# Nanobody mutants against a DUF6314 domain-containing protein from Alysiella

Target sequence: MLLGIQNRFRQITSLTFTSRSQAGSQMNWHMNGTGTVAVRETPQSLDFDETITLSNGRIAHDKKRWRFSGSQLYFDRFRNGDYEQIFEFAYQNGEWVLQKHYWCDPDDYHASLQIEPQLIVFTIYVHSSRKNECLRYEYVAK

Starting nanobody, numbered sequentially along the chain: QVQLQESGGGLVQAGGSLRLSCAASGSIISGGYVGWYRQAPGKQREFVAISMIFLSIYAGSVKGRFTISRDNAKNTVYLQMNSLEPEDTAVYYCNVKNGGDDYWGQGTQVTVSA

The two are predicted to dock like this:
């Protein structure tokens, strides 16, 4: 999936979202939702503006940025008025492999990125003494 | 002892904007879930918005008009309220949930006149 990956992301229009608190978590955070992605392209990035309708009727928003550079892919998240790099993935042996965990005291973040023929799966894990959380984004192109 | 203090409420005409602030006296914003609730006279307190680690969640009634944000360095949470309607009139409460602890502010009044 090295070639054409940016075009796959460019064509994303919708997503399914799940969030689960896993064993040992004190957060009890369980959510499901579906939504849309508005994709805006710049010379080196695809900016995702995500709107998710949750099963309880609430609306979730997030702004994500994906930057593509050869066999490397960077994930940025919009925070405090600007984008901050959170993850770097490198293409290794047919897979996109996370290069480094992201530390935001007291939380440790890691992620996986799976590119399948009709689905892009981005999973974020958050760990601390009080958190064990899994956020899963399933992106679909049209 | 950690305390939350809201500010920025007031009287505004319909269609106007206000920005609420919530300052924490301790370092509870980073790593926590921070949010806003409101209570109109004679009604139950209702959810408005919450900022989680990777997303912000809003009540359907404020969709597109309100934006929650936070500044972890200042231990402060904000609620930007645009296109205000008389139905938004309420006392607005800041809330922080962190590791099983639940903190509430004392509230700030928002009044939207027709």
């Amino acid at each position: 999936m090295l070639l054409g990956i940016q075009n796959r992301f460019r064509q994303i229009t919708s997503l399914t979202f799940t969030s689960r608190s896993q064993a040992g978590s004190q957060m009890n955070w369980h959510m499901n939702g579906t939504g849309t992605v508005a994709v805006r392209e710049t010379p080196q990035s695809l900016d995702f503006d995500e709107t998710i309708t949750l099963s309880n009727g609430r609306i979730a928003h997030d702004k994500k940025r994906w930057r593509f550079s050869g066999s490397q892919l960077y994930f940025d998240r919009f925070r405090n008025g600007d984008y901050e790099q959170i993850f770097e993935f490198a293409y290794q042996n047919g897979e996109w492999v996370l290069q480094k965990h992201y530390w935001c005291d007291p939380d440790d973040y890691h992620a996986s990125l799976q590119i399948e023929p009709q689905l892009i799966v981005f999973t974020i894990y958050v760990h601390s003494s009080r958190k064990n959380e899994c956020l899963r984004y399933e992106y679909v192109a049209k | 002892q950690v305390q939350l203090q809201e500010s920025g409420g007031g009287l505004v005409q319909a269609g106007g904007s206000l920005r609420l602030s919530c300052a924490a006296s301790g370092s509870i914003i980073s790593g926590g879930y921070v949010g806003w609730y409101r209570q109109a006279p004679g009604k139950q307190r209702e959810f408005v918005a919450i900022s989680m680690i990777f997303l912000s969640i809003y009540a359907g009634s404020v969709k597109g008009r309100f934006t929650i944000s936070r500044d972890n360095a200042k231990n402060t949470v904000y609620l930007q309220m645009n296109s205000l309607e008389p139905e938004d009139t309420a006392v607005y409460y800041c809330n922080v949930k962190n590791g099983g602890d639940d903190y509430w502010g004392q509230g700030t009044q928002v009044t939207v006149s027709a």

All structures and effects described here are computed, and none has been confirmed by experiment.

## Tyrosine in place of Lys97

The starting nanobody is the first reference. Its Lys97, in CDR3, has no steady contact with the target. Per the predictions, tyrosine here appears to compromise binding severely. The mutant cannot be placed reliably on the target, so its contacts offer no explanation. Lysine stays.

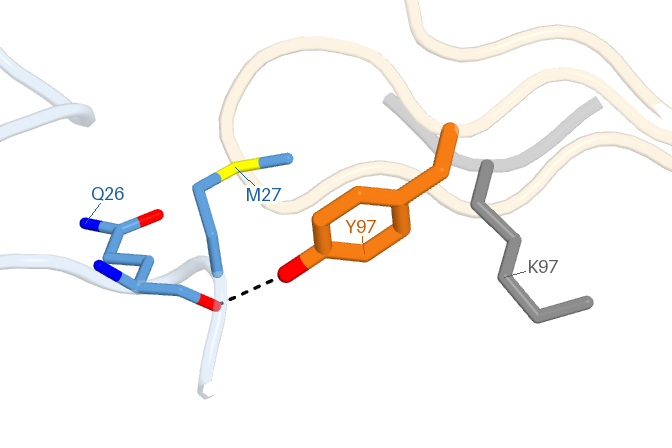
Tyrosine in place of Lys97 near target Gln26 and Met27, with the old side chain gray, the new one orange and target residues blue. Dashes in these pictures mark polar contacts in a single prediction; some don't hold up in repeat predictions, and the text doesn't count them.

## Alanine in place of Ser30, isoleucine in place of Leu55, leucine in place of Ser56

In CDR1, Ser30 hydrogen-bonds to the backbone of target Asp105. In CDR2, Leu55 rests against target Phe17, and Ser56 pairs backbone to backbone with target His61. If these replacements are made, the binder is expected to bind about equally well.

Ala30 loses the hydrogen bond, Ile55 touches target Phe17 and Ala60, and Leu56 keeps the backbone pairing, which needs no particular side chain. Small gains and losses may cancel. The reference is unchanged.

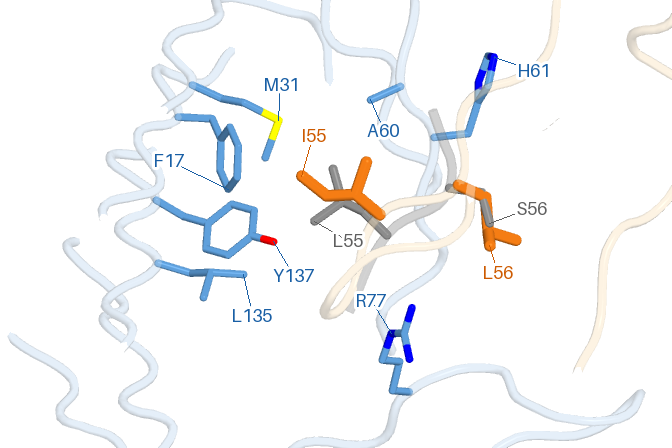
Isoleucine in place of Leu55 and leucine in place of Ser56, with target residues including Phe17, Ala60 and His61.

## Glutamate in place of Ile57

Ile57 of CDR2 nestles among target Met31, Leu54, Arg58 and Ala60. The predicted outcome of glutamate here is a large loss in target engagement. No reliable binding pose emerges. Burying a carboxylate in this mostly nonpolar patch is probably costly, even with an arginine nearby. Isoleucine stays.

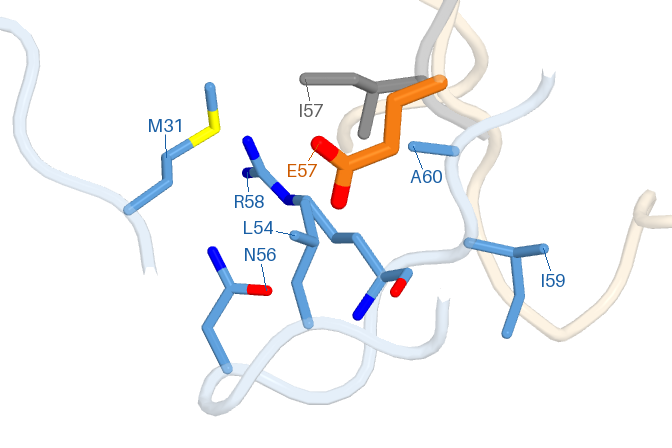
Glutamate in place of Ile57, laid onto the earlier pose beside target Met31, Leu54, Arg58 and Ala60.

## Phenylalanine in place of Ile53, tyrosine in place of Phe54, arginine in place of Tyr58

In CDR2, Ile53 touches target Tyr109, and Phe54 lies against target Arg77, Tyr109 and Ile124. Tyr58 pairs with the backbone of target Ile59 and leans on His61. Per the predictions, this combination appears to compromise binding.

Phe53 reaches target Arg79 and Tyr102, and Arg58 adds a hydrogen bond to target His61. However, Tyr54 trades the old ring's packing for target Leu135, and binder Ile57 loses target Met31. The bulkier loop may sit less well, though no single replacement can be blamed. None is kept.

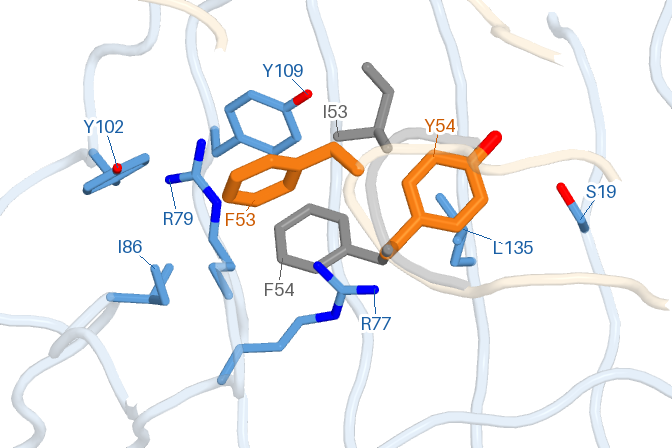
Phenylalanine in place of Ile53 and tyrosine in place of Phe54, with target residues including Arg77, Arg79, Tyr109 and Leu135.

## Serine in place of Gly32

Gly32 of CDR1 makes no lasting target contact. If serine is put here, the binder is predicted to bind far better.

Ser32 makes no lasting contact either, but in CDR3 the Asn98 backbone now hydrogen-bonds to target Arg130, and Asp101 forms a salt bridge with the same arginine. Serine is less flexible than glycine and may steady the neighbouring loops. This mutant becomes the reference.

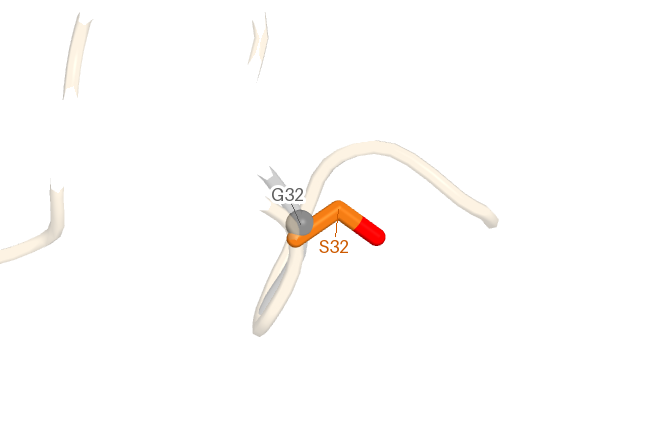
Serine in place of Gly32, with no target residue close enough to be drawn.

## Aspartate in place of Gly31

The backbone of binder Gly31 hydrogen-bonds to target Lys131. The computed outcome of aspartate here is a large loss in engagement.

Asp31 forms salt bridges with target Arg130 and Lys131, but also approaches the like-charged target Asp107. Binder Ser30, Tyr33 and Met52 lose their contacts with target Asp105, Met27 and Trp29, respectively. Repulsion and a displaced loop probably outweigh the new charge pairs. Glycine stays.

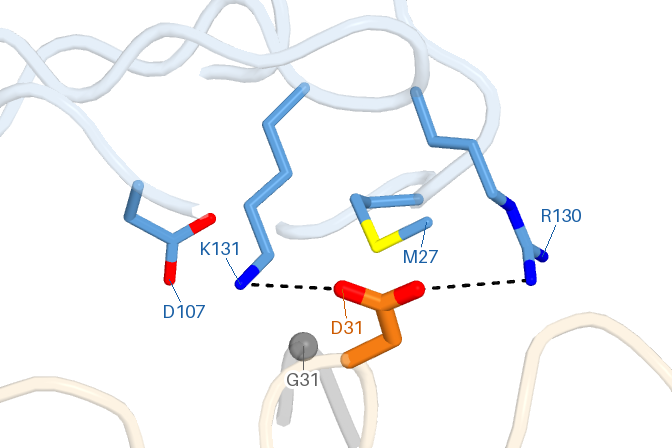
Aspartate in place of Gly31 near target Met27, Asp107, Arg130 and Lys131, with the old binder laid onto the new pose.

## Asparagine in place of Tyr33, leucine in place of Phe54, lysine in place of Gly99

Binder Tyr33 lies against target Met27 and Trp29, while Phe54 meets target Phe75, Arg77, Tyr109 and Ile124. Gly99 grazes target Gln26, Met27 and Arg130. Per the predictions, these replacements together appear to weaken binding.

Asn33 only brushes target Trp29, although binder Leu54 still reaches target Tyr109 and Ile124. Lys99 brings positive charge near target Arg130, which loses its backbone bond to Asn98 and its bridge to Asp101. Lost aromatic packing and repulsion could both contribute. The reference stands.

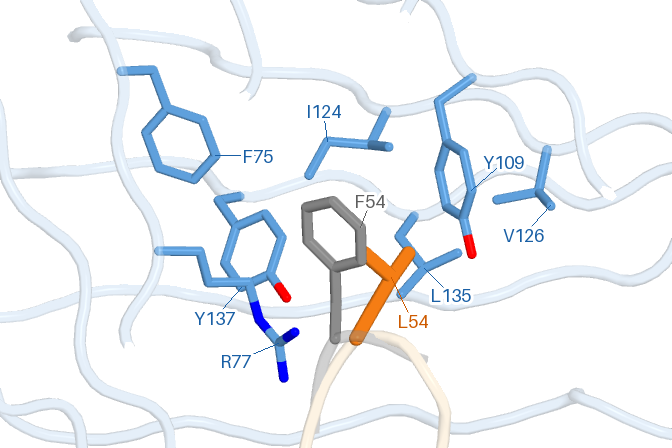
Leucine in place of Phe54, with target residues including Phe75, Arg77, Tyr109 and Ile124.

## Leucine in place of Ile57, glutamate in place of Gly100, asparagine in place of Asp101

Binder Ile57 fills the patch at target Met31, Leu54, Arg58 and Ala60. Gly100 skims target Gln26 and Arg130, and Asp101 bridges to that arginine. If these replacements are made, the binder is expected to bind far worse.

Leu57 retains only target Leu54 and Ala60, Glu100 merely grazes target Gln26, and neutral Asn101 cannot form the salt bridge. Poorer fit and the lost charge pair are both plausible causes. All are dropped.

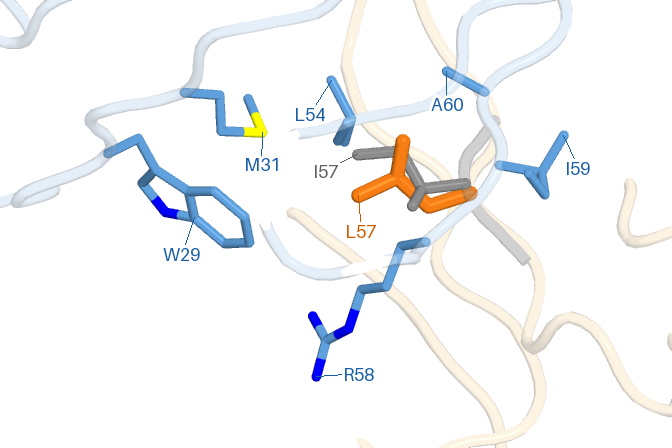
Leucine in place of Ile57, with target residues including Met31, Leu54, Arg58 and Ala60.

## Valine in place of Ile53

In the reference, Ile53 touches target Tyr109 and Lys131, and its backbone hydrogen-bonds to target Arg77. The predicted outcome of valine here is essentially no change. Val53 keeps the bond and the Tyr109 contact but falls short of Lys131, suggesting that isoleucine's extra carbon adds little. The reference is retained.

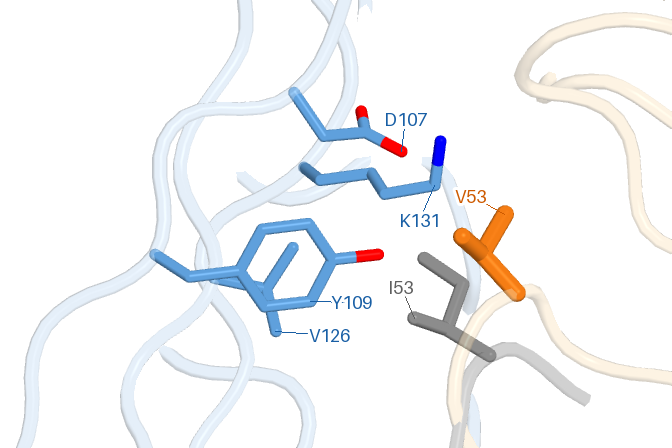
Valine in place of Ile53 near target Asp107, Tyr109, Val126 and Lys131.

## Leucine in place of Ile53

This mutant again changes binder Ile53, the partner of target Arg77, Tyr109 and Lys131. Per the predictions, leucine appears to boost binding.

Leu53 gives up Arg77 and Tyr109 and settles against target Val126, Lys131, Glu133 and Leu135, while binder Phe54 gains target Ile86. Leucine branches farther from the backbone than isoleucine or valine, which probably suits this surface better. This mutant becomes the reference.

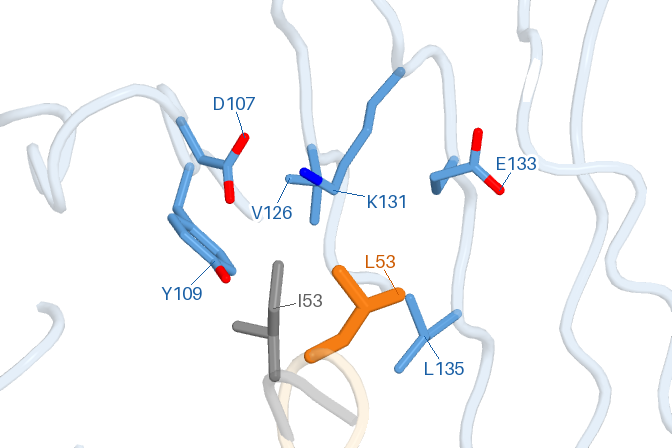
Leucine in place of Ile53, with target residues including Val126, Lys131, Glu133 and Leu135.

## Valine in place of Ile50

Ile50 of CDR2 rests on target Trp29. If valine is substituted, the binder is predicted to bind about as well. Val50 still meets the tryptophan, so the shorter nonpolar side chain seems sufficient. The reference keeps isoleucine.

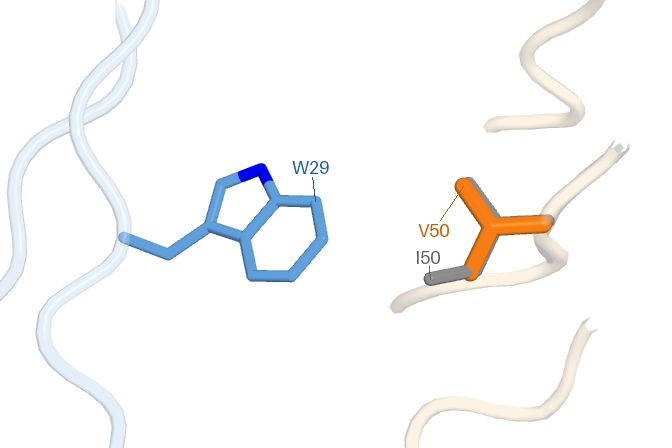
Valine in place of Ile50 beside target Trp29.

## Arginine in place of Gly100

Gly100 of CDR3 has only glancing contact with target Gln26 and Arg130. The computed outcome of arginine here is no real change. Its contacts are just as faint, so the long side chain probably stays in solvent. It is not adopted.

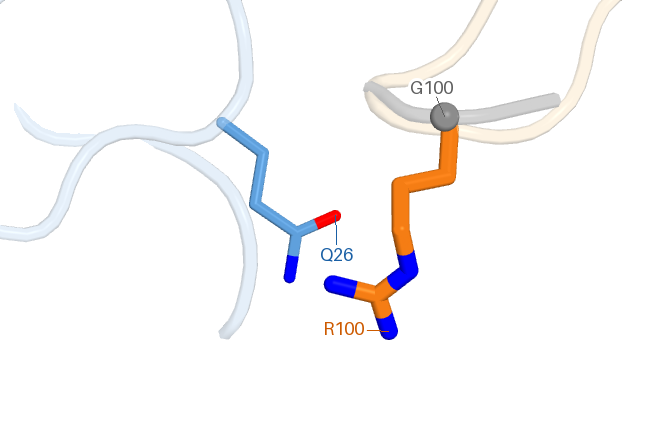
Arginine in place of Gly100 near target Gln26.

## Leucine in place of Ile29

Ile29 of CDR1 does not steadily touch the target. Per the predictions, leucine appears to be neutral. It also stays clear of the target, and this conservative swap presumably preserves the loop. Isoleucine remains.

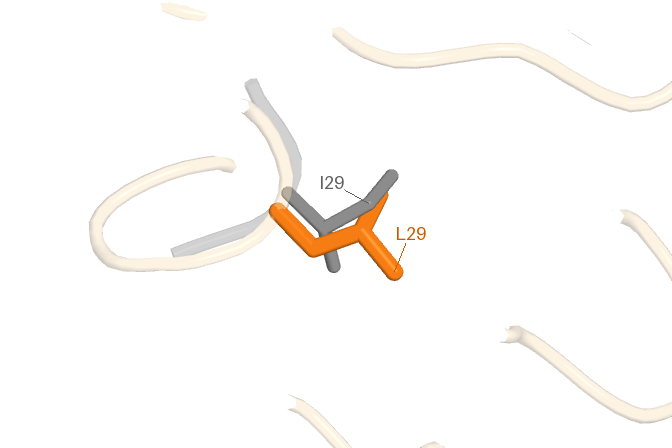
Leucine in place of Ile29, with no target residue close enough to be drawn.

## Alanine in place of Val34

Val34, also in CDR1, has no persistent target partner. If alanine is put here, the binder is expected to bind about equally well. Ala34 gains no partner, and the smaller side chain seems to leave the interface undisturbed. The reference is unchanged.

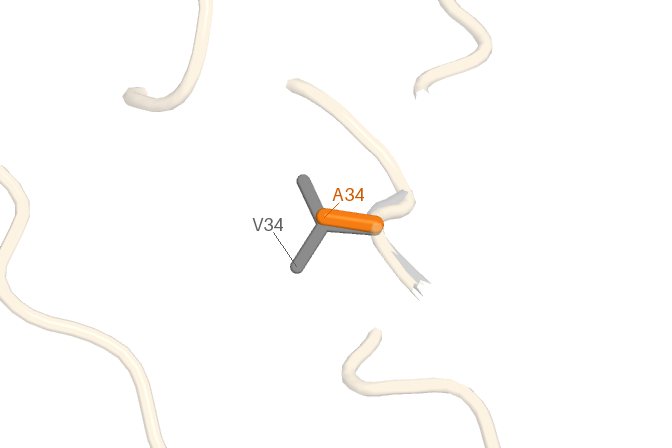
Alanine in place of Val34, with no target residue close enough to be drawn.

## Lysine in place of Asp101

Binder Asp101 forms the salt bridge with target Arg130. The predicted outcome of lysine here is a loss in engagement.

Lys101 finds no steady partner, and binder Asn98 also loses its backbone bond and packing with Arg130. Together with the earlier mutant carrying Asn101, this suggests that the negative charge holds the arginine against CDR3. Aspartate stays.

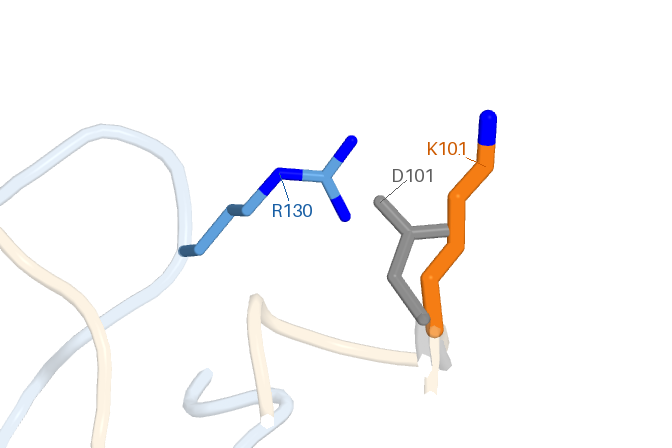
Lysine in place of Asp101 near target Arg130.

## Proline in place of Met52, tyrosine in place of Lys97, asparagine in place of Asp102

Binder Met52 touches target Trp29 and Met31, Lys97 now grazes target Met27, and Asp102 has no steady partner. Per the predictions, the combination appears to strengthen binding.

Pro52 keeps only the Trp29 contact and may stiffen CDR2, where Phe54 gains target Arg79. Tyr97 lies against target Met27 and hydrogen-bonds to its backbone, while Asn102 stays unengaged. Tyrosine alone fared badly in the starting nanobody, so it apparently depends on its companions or on the replacements kept since. The credit cannot be divided, and this mutant becomes the reference.

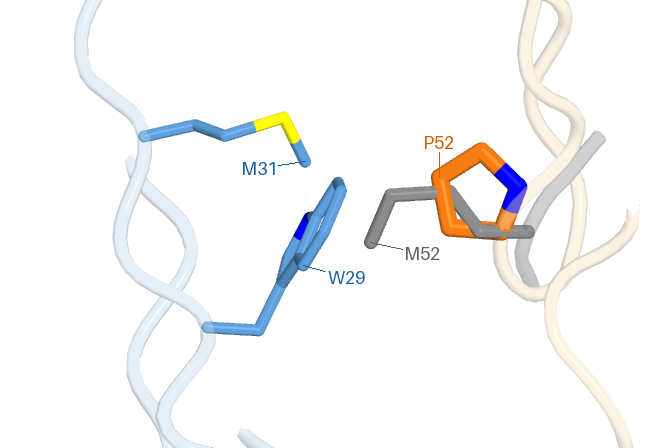
Proline in place of Met52 beside target Trp29 and Met31.

## Leucine in place of Tyr97

Binder Tyr97 provides both packing and a hydrogen bond at target Met27. If leucine replaces it, the binder is predicted to bind far worse.

Leu97 only brushes Met27, and binder Phe54 loses target Arg79. In this background, tyrosine's ring and hydroxyl seem to supply what a simple nonpolar side chain cannot. Tyrosine stays.

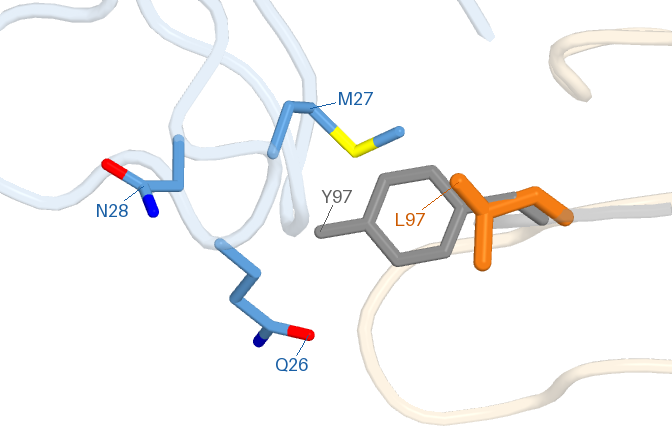
Leucine in place of Tyr97 near target Gln26, Met27 and Asn28.

## The resulting design and what the target favors

The best design carries Ser32, Pro52, Leu53, Tyr97 and Asn102. Its modelled interface is confident, and it is predicted to bind far better than the starting nanobody.

Final sequence: QVQLQESGGGLVQAGGSLRLSCAASGSIISGSYVGWYRQAPGKQREFVAISPLFLSIYAGSVKGRFTISRDNAKNTVYLQMNSLEPEDTAVYYCNVYNGGDNYWGQGTQVTVSA

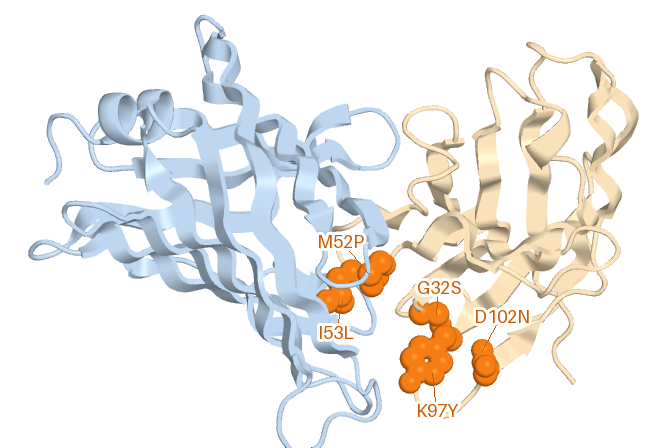
The final complex, with the target pale blue, the binder pale orange and side chains that differ from the start as orange spheres.

The predictions favor a largely nonpolar CDR2. Binder Leu53 fits by target Val126 and Leu135, Phe54 by target Tyr109 and Ile124, and Ile57 by target Met31 and Leu54. Binder positions 56 and 58 add backbone pairing with target His61 and Ile59, while Tyr33, Ile50 and Pro52 cover target Trp29.

In CDR3, they favor an acidic residue at 101 to hold target Arg130 alongside Asn98, and tyrosine at 97 against target Met27, though only with the other retained replacements present. In CDR1, they favor glycine at 31 and serine at 32, which seems to act indirectly. Binder positions 29, 34, 50 and 100 tolerate the replacements tried.

The changes to avoid, on these predictions, are an acidic side chain at binder position 31 or 57, a positive charge at 101, and leucine in place of Tyr97.